User: The target is a MarR family protein.

Target sequence: MPDGLPGGHPAVKEKTPVSAGREHLFLREEELRAAQDLLFFGYRDFTAGADAMLAEIGLGRAHHRVLHFVGRRPGLTVGELLAILDITKQSLGRVLTPLVEGGYVEQATGRADRRQRLLSLTEAGRALERRLFERQRETVIRAYREAGPAAVDGFRRVMPVS

Starting minibinder: NSKELKKAYKAFIKASEKAKKAIEEGSPDLMMYFQEAMEKGMILYEEMQKNGKTELAKAPLFYLAKLFEAFIKASQ

Predicted starting complex, target first:
């Protein structure tokens, strides 16, 4: 646990050096604690609701990522999705199979290039993706309101503006 | 160990660059890239703690806080 760093109000304690590269970084304890809260809210609270929804139907985060990108880009090719996800074709196949069999994703052959498979969400897939997105968005907004401004404010005071 | 720390660092940098680019471009994929950056940042934080680099572990926290603010602004 880091100590000696101030948090979300003016300099209560002397600055604590932070060796983040070669730059001057001065942190207050309250600001560091707010940044820690933001990170942990972002990891735990951000994902918890969506992870639970996915688990109830036998899916996980990899499936969620597919739902997201396919939903945002109707007609996305499998090749394009592989590049976006930076995973192997075998790994994507394991993720796509339950999504197609479960009725969330559909595949079509490309009209201009029959070797391409185009992906899109079904109505059920769009509904699921929307629920997952809104659950995560609500959590992110709440976490930022509670911790984000103080964490970012501390960073601005000790770092040159880019 | 040092190998895992280097791996975690590289993964965090890559994920953070994707999130930053998505913010600058107004990408609808920002939520997923931000989630990835948080995941990699948590892993890096844990690896730094395991390797006794407690002060250096503060850096990914502040980078993520900056991304958080930018994400909220881009979402309004």
């Amino acid at each position: 646990m880091p100590d000696g760093l101030p948090g979300g109000h003016p300099a209560v304690k002397e600055k604590t050096p932070v060796s983040a590269g070669r730059e001057h970084l001065f942190l207050r304890e309250e600001e560091l604690r707010a940044a820690q809260d933001l990170l942990f809210f972002g990891y735990r609270d951000f994902t918890a609701g969506a992870d639970a929804m996915l688990a109830e139907i036998g899916l996980g985060r990899a499936h969620h990522r597919v739902l997201h990108f396919v939903g945002r880009r109707p007609g996305l090719t499998v090749g394009e999705l592989l590049a976006i996800l930076d995973i192997t074709k075998q790994s994507l196949g394991r993720v796509l199979t339950p999504l197609v069999e479960g009725g969330y994703v559909e595949q079509a052959t490309g009209r201009a290039d029959r070797r391409q498979r185009l992906l899109s969400l079904t109505e059920a897939g769009r509904a699921l993706e929307r629920r997952l997105f809104e659950r995560q968005r609500e959590t992110v907004i709440r976490a930022y309101r509670e911790a984000g401004p103080a964490a970012v404010d501390g960073f601005r005071r000790v770092m040159p503006v880019s | 160990n040092s190998k895992e720390l280097k791996k975690a660092y590289k993964a965090f940098i890559k994920a953070s660059e994707k999130a930053k680019k998505a913010i600058e471009e107004g990408s609808p994929d920002l939520m997923m890239y931000f989630q990835e950056a948080m995941e990699k940042g948590m892993i890096l934080y844990e690896e730094m703690q395991k390797n006794g680099k407690t002060e250096l572990a503060k850096a990914p926290l502040f980078y993520l806080a900056k991304l958080f603010e930018a994400f909220i602004k881009a979402s309004q």

Every structure and binding outcome here is a computed prediction, with nothing measured.

The binder's Met42, in helix 2, rests against the target's Phe40 and Tyr43. For predicted binding, is M42H an improvement or a regression over the starting baseline?

Model: Neither; it is predicted to perform on par, so the baseline stays. His42 keeps the target's Tyr43 but loses Phe40. The pose shifts, with binder Phe62 gaining target Leu25 while some helix 3 contacts drop away. Methionine itself seems dispensable here.

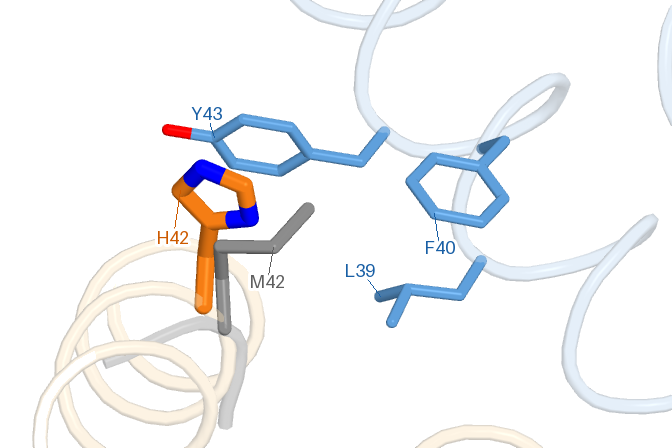
M42H near target Leu39, Phe40 and Tyr43, with the old side chain gray, the new one orange and target residues blue. The close-ups each come from a single predicted structure, whose polar contacts are dashed; the text counts only contacts that most of the models share.

User: Binder Leu61, in helix 3, touches target Ala35, Gln36 and Leu39. Evaluate L61Y: better binder, worse binder, or equivalent?

Model: A worse binder, by prediction, so Leu61 stays. The design has no reliable pose from which to read contacts. Tyrosine's large, rigid ring may fit poorly against this target helix.

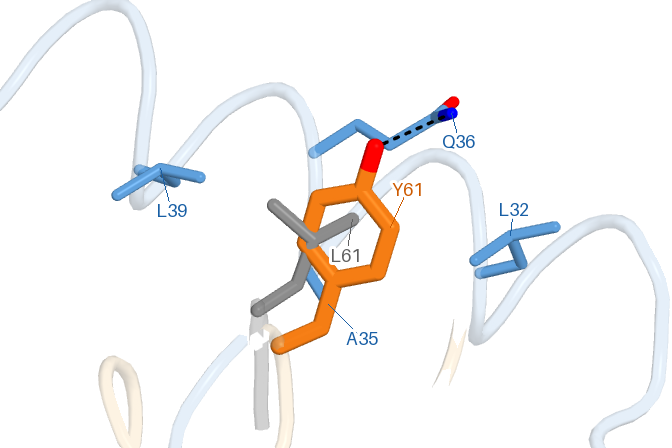
L61Y beside target Leu32, Ala35, Gln36 and Leu39.

User: Binder Glu39, in helix 2, lies against target Tyr43 and forms salt bridges with Arg61 and Arg65. Is this binder improved by E39K?

Model: It appears not; predicted binding worsens sharply, and the swap is dropped. No dependable pose emerges. The likely cause is charge reversal, which would replace attraction to the target's arginines with repulsion.

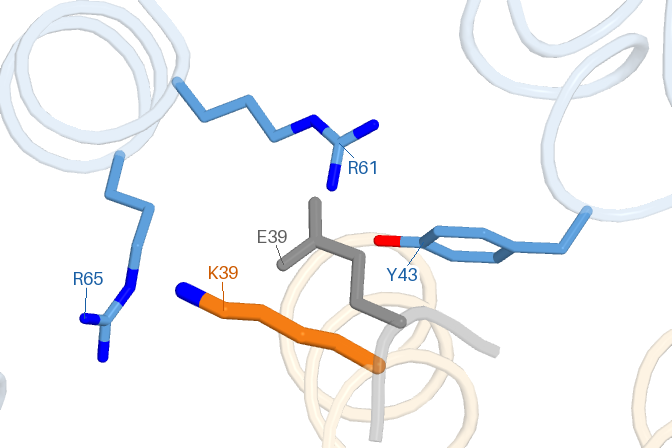
E39K with target Tyr43, Arg61 and Arg65.

User: Binder Phe68, in helix 3, nestles among target Leu38, Val140 and Tyr144. Is F68I an improvement or a regression over the baseline?

Model: A predicted regression, so Phe68 remains. The binder's placement becomes uncertain. Isoleucine is still hydrophobic, but probably lacks the reach and flat surface with which the ring spans these residues.

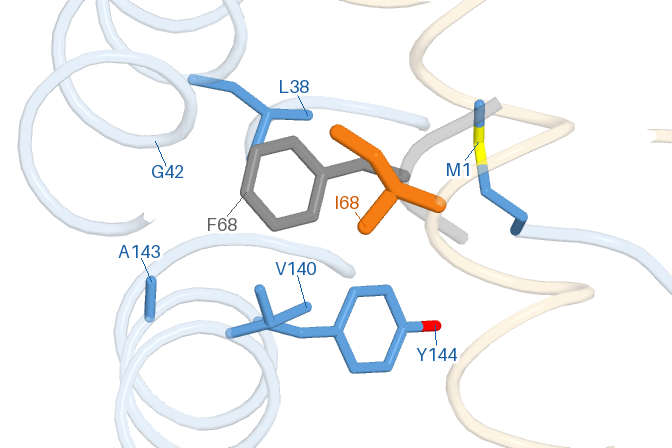
F68I among target Leu38, Gly42, Val140 and Tyr144.

User: Binder Glu69, in helix 3, contacts target Tyr144 and Val152 and pairs with Arg156. Evaluate E69P: better, worse, or equivalent?

Model: Equivalent in the predictions, leaving the baseline unchanged. Pro69 has no lasting target contact. In a shifted pose, binder Phe71 gains target Phe46, while binder Phe62 and Lys66 lose target Phe155. Losing a salt bridge and putting proline in a helix would usually be costly, and the contacts don't explain the tolerance.

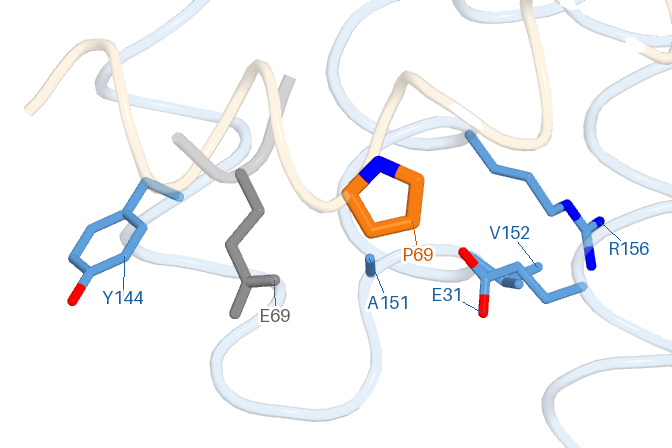
E69P near target Tyr144, Val152 and Arg156.

User: In binder helix 2, Met31 sits among target Phe46, Phe133, Gln136 and Arg137, while Met42 meets target Phe40 and Tyr43. Is the binder improved by M31E+M42P?

Model: It appears not; modelled binding is far worse, and neither swap is kept. There is no trustworthy pose. A charge in a largely greasy pocket could hurt, as could proline within helix 2, but this design cannot separate the effects.

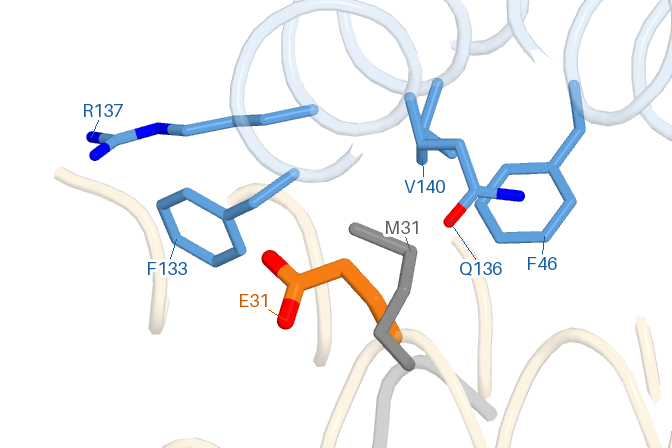
M31E among target Phe46, Phe133, Gln136 and Arg137.

User: Binder Met38, in helix 2, covers target Gly42, and binder Leu61 meets target Ala35, Gln36 and Leu39. Is M38K+L61F an improvement or a regression?

Model: A large predicted regression, so both swaps are discarded. The complex has no convincing arrangement. Lysine may bury an unpaired charge, and phenylalanine may crowd the target helix; either or both could be responsible.

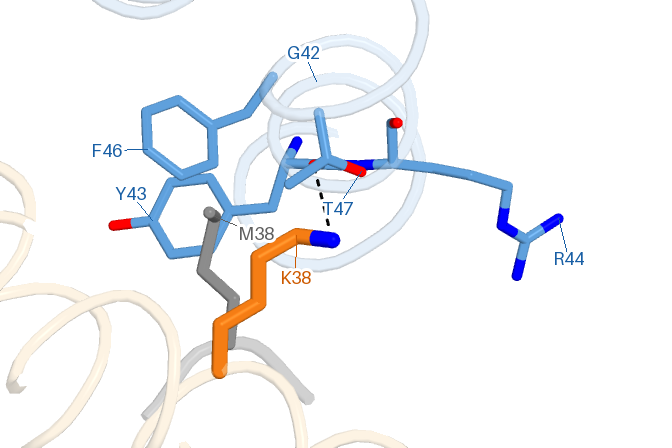
M38K near target Gly42, Tyr43 and Phe46.

User: Binder Met31 occupies the pocket formed by target Phe46, Phe133, Gln136 and Arg137. Evaluate M31A: better, worse, or equivalent?

Model: Worse in predicted binding, so Met31 stays. Again the pose is unresolved. Since alanine adds no charge and suits a helix, the loss suggests that filling this pocket matters.

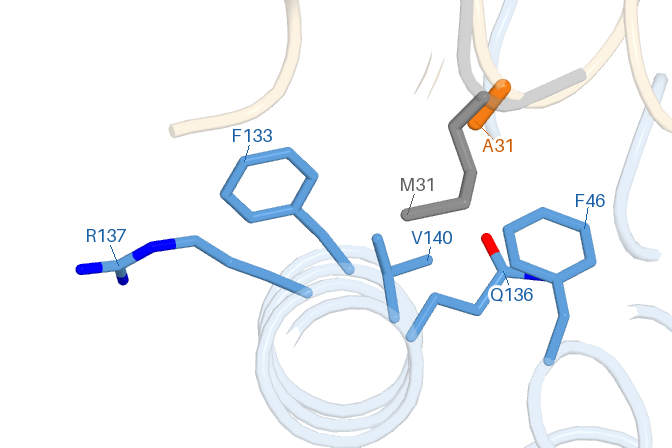
M31A among target Phe46, Phe133, Gln136 and Arg137.

User: Binder Ala59, in helix 3, makes no consistent contact with the target. Is the binder improved by A59K?

Model: It appears so; predicted binding improves, and this design becomes the baseline. The pose shifts, but Lys59 has no regular target partner either, so direct contacts don't explain the gain.

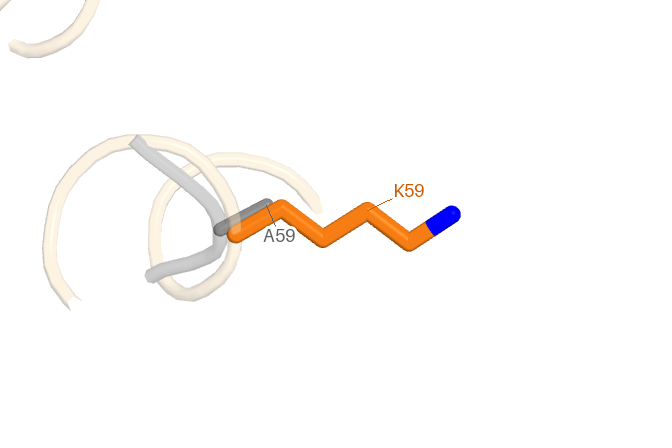
A59K with the old binder laid onto the new pose, and no target residue near enough to draw.

User: With Lys59 in place, binder Leu61 touches target Gln36 and Leu39. Is L61Y an improvement or a regression over this baseline?

Model: A large regression in the predictions, and leucine is retained. Tyr61 keeps both contacts and adds target Phe155, while the pose moves and binder Phe62 trades target Leu32 for Met159. The ring probably fits only by disturbing its surroundings, so an extra contact need not help.

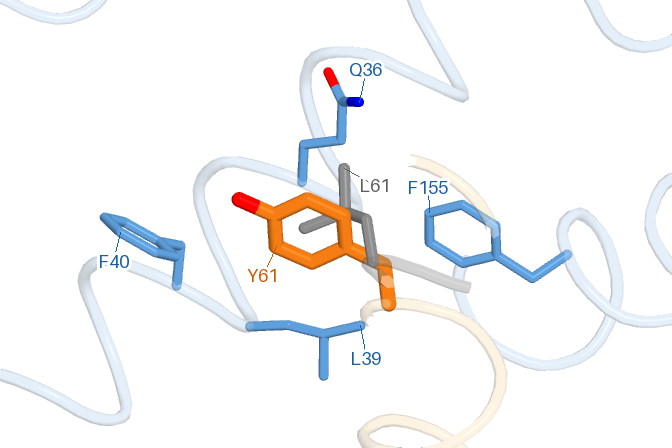
L61Y near target Gln36, Leu39, Phe40 and Phe155, with the old binder laid onto the new pose.

User: Binder Asp29, in the loop before helix 2, hydrogen-bonds to target His68, touches Phe69 and forms a salt bridge with Arg73. Evaluate D29Y: better, worse, or equivalent?

Model: Far worse, as modelled, so Asp29 remains. The binder cannot be placed reliably. A bulky, neutral tyrosine cannot form the salt bridge and probably disrupts the hydrogen bond too.

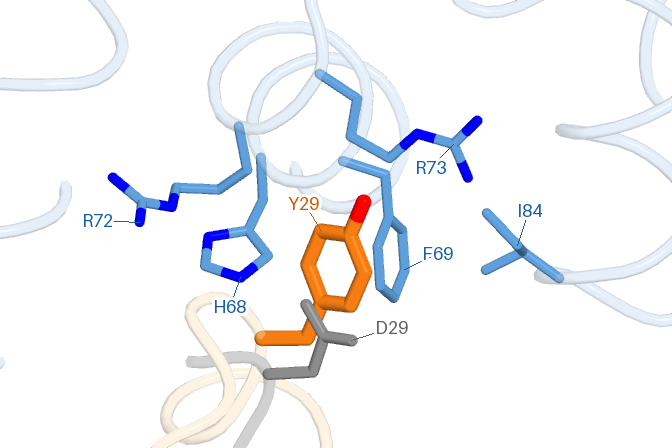
D29Y beside target His68, Phe69, Arg72 and Arg73.

User: Binder Pro60, in helix 3, has no persistent target contact. Is the binder improved by P60L?

Model: It appears so; computed binding is better, and Leu60 joins the baseline. It reaches Leu5 in the target's N-terminal loop, while binder Met38 loses target Leu39. The gain may come from the new hydrophobic contact, a steadier helix without proline, or both.

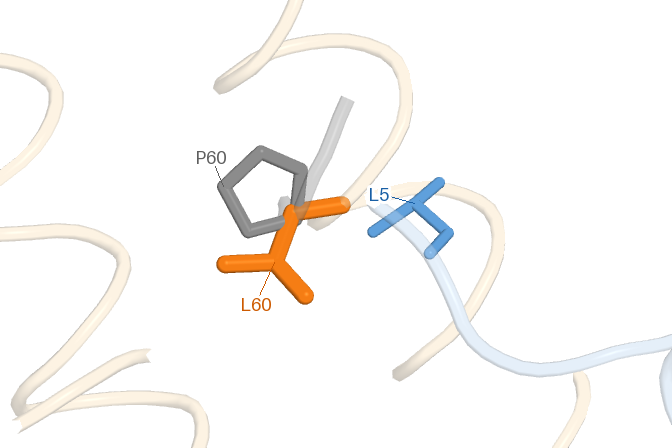
P60L next to target Leu5.

User: Binder Glu39 now pairs with target Arg65, and binder Phe62, in helix 3, leans on target Glu31, Leu32 and Phe155. Is E39D+F62I an improvement or a regression?

Model: A predicted improvement, and both swaps carry forward. Asp39 hydrogen-bonds to target Tyr43 and forms a salt bridge with Arg61, while Ile62 keeps only target Glu31. New salt bridges join binder Glu36 to target Arg65 and binder Lys66 to target Glu31, although binder Phe34 loses target Phe46 and binder Lys66 loses target Phe155. The smaller side chains may let charges pair more favorably, but neither swap can be credited alone.

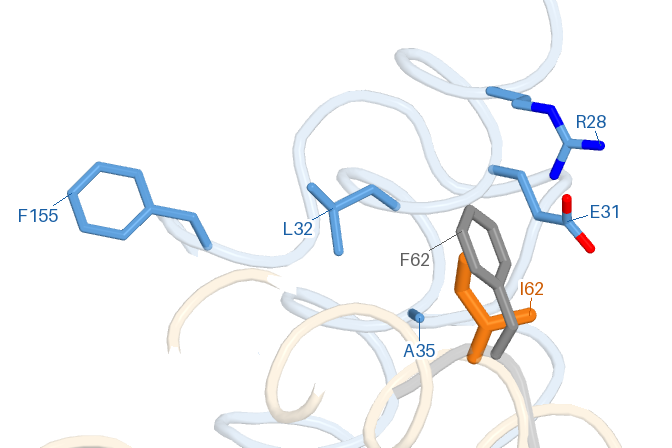
F62I near target Glu31, Leu32 and Phe155.

User: Binder Leu61 now sits against target Leu32, Leu39 and Phe40. Evaluate L61I: better, worse, or equivalent?

Model: Equivalent by prediction, so the baseline holds. Ile61 keeps those neighbors and adds target Ala35 and Gln36, while binder Leu67 loses target Pro10. An aliphatic side chain of the same size seems to fit where tyrosine does not.

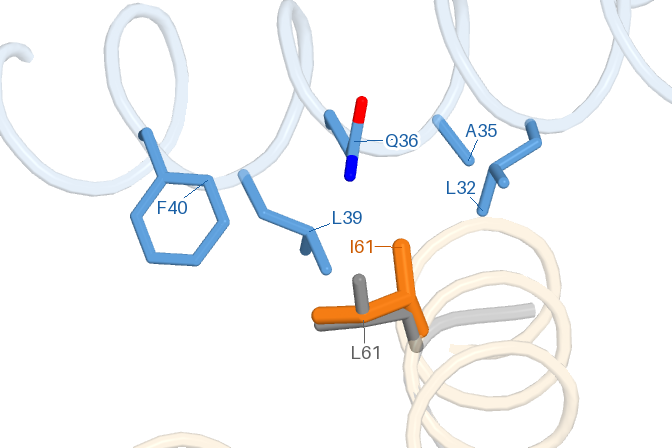
L61I among target Leu32, Ala35, Gln36, Leu39 and Phe40.

User: Binder Leu64, in helix 3, contacts target Leu39. Is the binder improved by L64M?

Model: It appears not; predicted binding is about the same, and Leu64 stays. Met64 meets the same target residue, suggesting that either hydrophobic side chain covers it adequately.

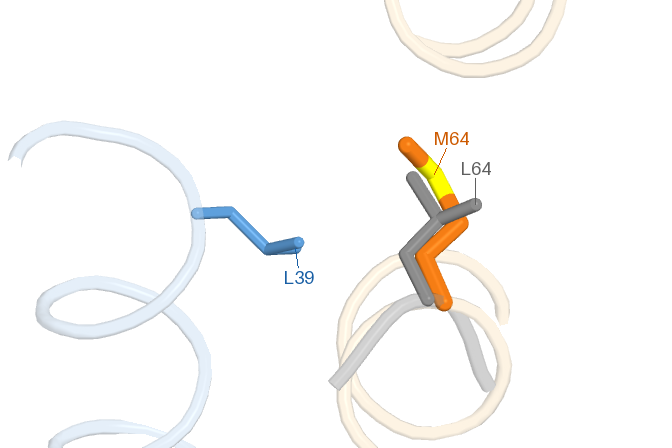
L64M against target Leu39.

User: Binder Glu36, in helix 2, lies along target Arg65 and forms a salt bridge with it. Is E36M an improvement or a regression?

Model: An improvement in modelled binding, making this the new baseline. Met36 gives up the salt bridge but still touches target Arg65 and reaches Phe69 and Leu85. Binder Lys18 gains a hydrogen bond to the backbone of target Ala83, and binder Tyr33 and Phe34 pick up target Ile84 and Phe46, respectively. Some contacts with target Pro10, Arg137 and Val140 are lost. Covering this hydrophobic patch is probably worth more than the charge pair.

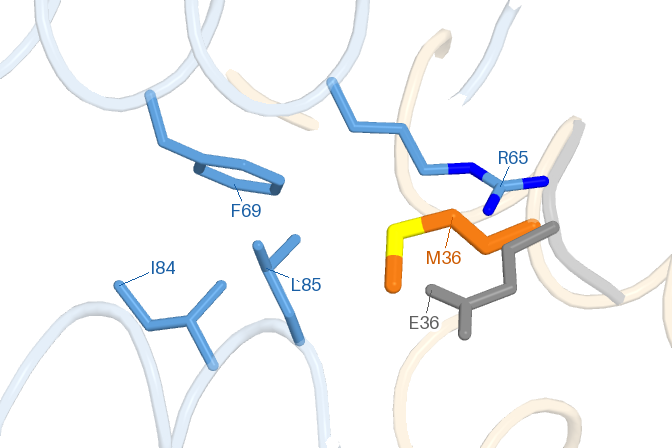
E36M with target Arg65, Phe69, Ile84 and Leu85.

User: In the baseline carrying Met36, binder Leu61 still touches target Leu32, Leu39 and Phe40. Evaluate L61I here: better, worse, or equivalent?

Model: Again equivalent in the predictions, so leucine remains. Ile61 adds target Ala35 and Gln36 as before, and binder Met42 gains target Leu39. The two isomers appear interchangeable here.

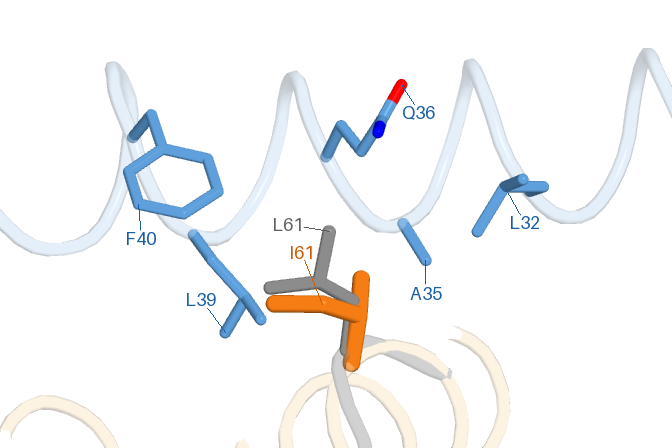
L61I beside target Leu32, Ala35, Gln36, Leu39 and Phe40.

User: Binder Met42 currently touches only target Phe40. Is the binder improved by M42L?

Model: It appears not; expected binding hardly changes, and the swap is not kept. Leu42 contacts both target Phe40 and Tyr43. Together with the histidine result, this suggests some freedom in what lies against these rings.

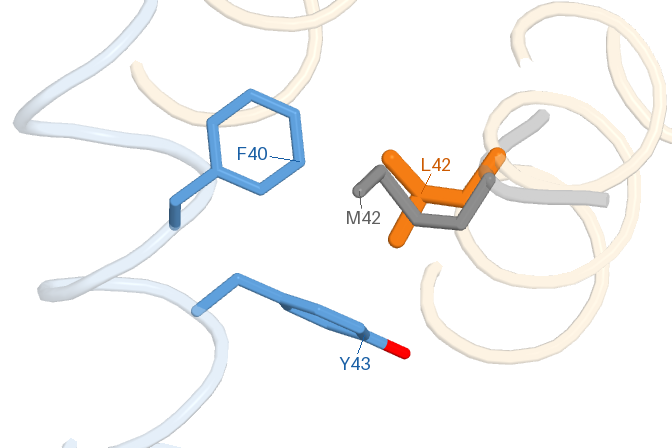
M42L against target Phe40 and Tyr43.

User: Binder Glu17, in helix 1, has no stable target contact, while binder Met42 rests on target Phe40. Is E17D+M42L an improvement or a regression?

Model: Neither; it is predicted to perform on par, and the baseline stands. Asp17 also finds no lasting partner, and Leu42 again meets target Phe40 and Tyr43. Since M42L alone is neutral, shortening this acid seems to matter little.

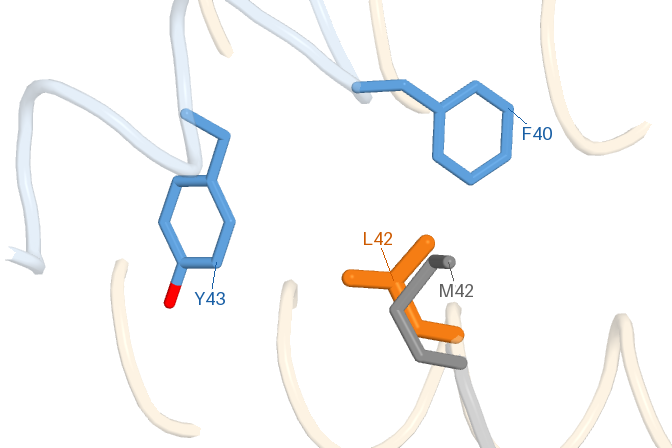
M42L beside target Phe40 and Tyr43.

User: Which design is best overall?

Model: The one carrying E36M+E39D+A59K+P60L+F62I. It is predicted to bind far better than the start, and its interface is modelled with confidence.

Final sequence: NSKELKKAYKAFIKASEKAKKAIEEGSPDLMMYFQMAMDKGMILYEEMQKNGKTELAKKLLIYLAKLFEAFIKASQ

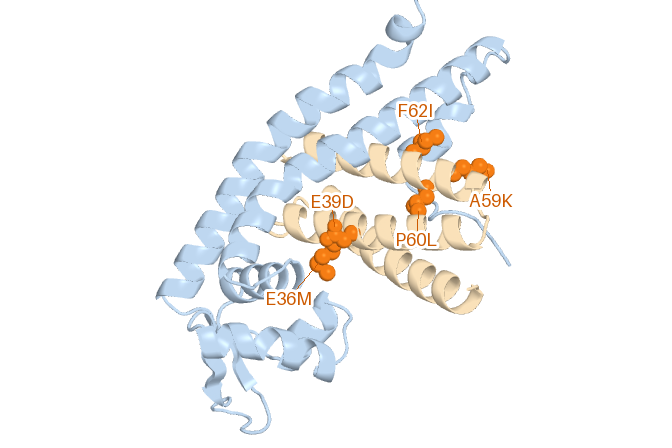
The final complex, with the target pale blue, the binder pale orange and side chains that differ from the start as orange spheres.

User: What does this target want from a binder?

Model: The predictions favor a broad hydrophobic face on binder helices 2 and 3, with acids placed against the target's arginines. Binder Asp29 pairs with target Arg73, and binder position 39 suits an acid facing target Arg61 and Arg65. At binder position 36, however, methionine reaching target Phe69 and Leu85 is favored over a salt bridge.

Shape appears to matter across the hydrophobic face. Binder position 31 favors a long nonpolar side chain against target Phe46 and Phe133, and position 68 an aromatic ring by target Leu38 and Tyr144. Binder position 61 suits leucine or isoleucine against target Leu32, Leu39 and Phe40. The predictions also favor binder Lys59 and Leu60, and Ile62 in combination with Asp39, although Leu60's contact with target Leu5 does not persist in the final model. Binder positions 42, 64 and 69 tolerate the single swaps tried.

In the binder, the predictions argue against a positive charge at 39, tyrosine at 29 or 61, and smaller side chains at 31 or 68. M31E+M42P and M38K+L61F are also strongly disfavored, though only tested as pairs.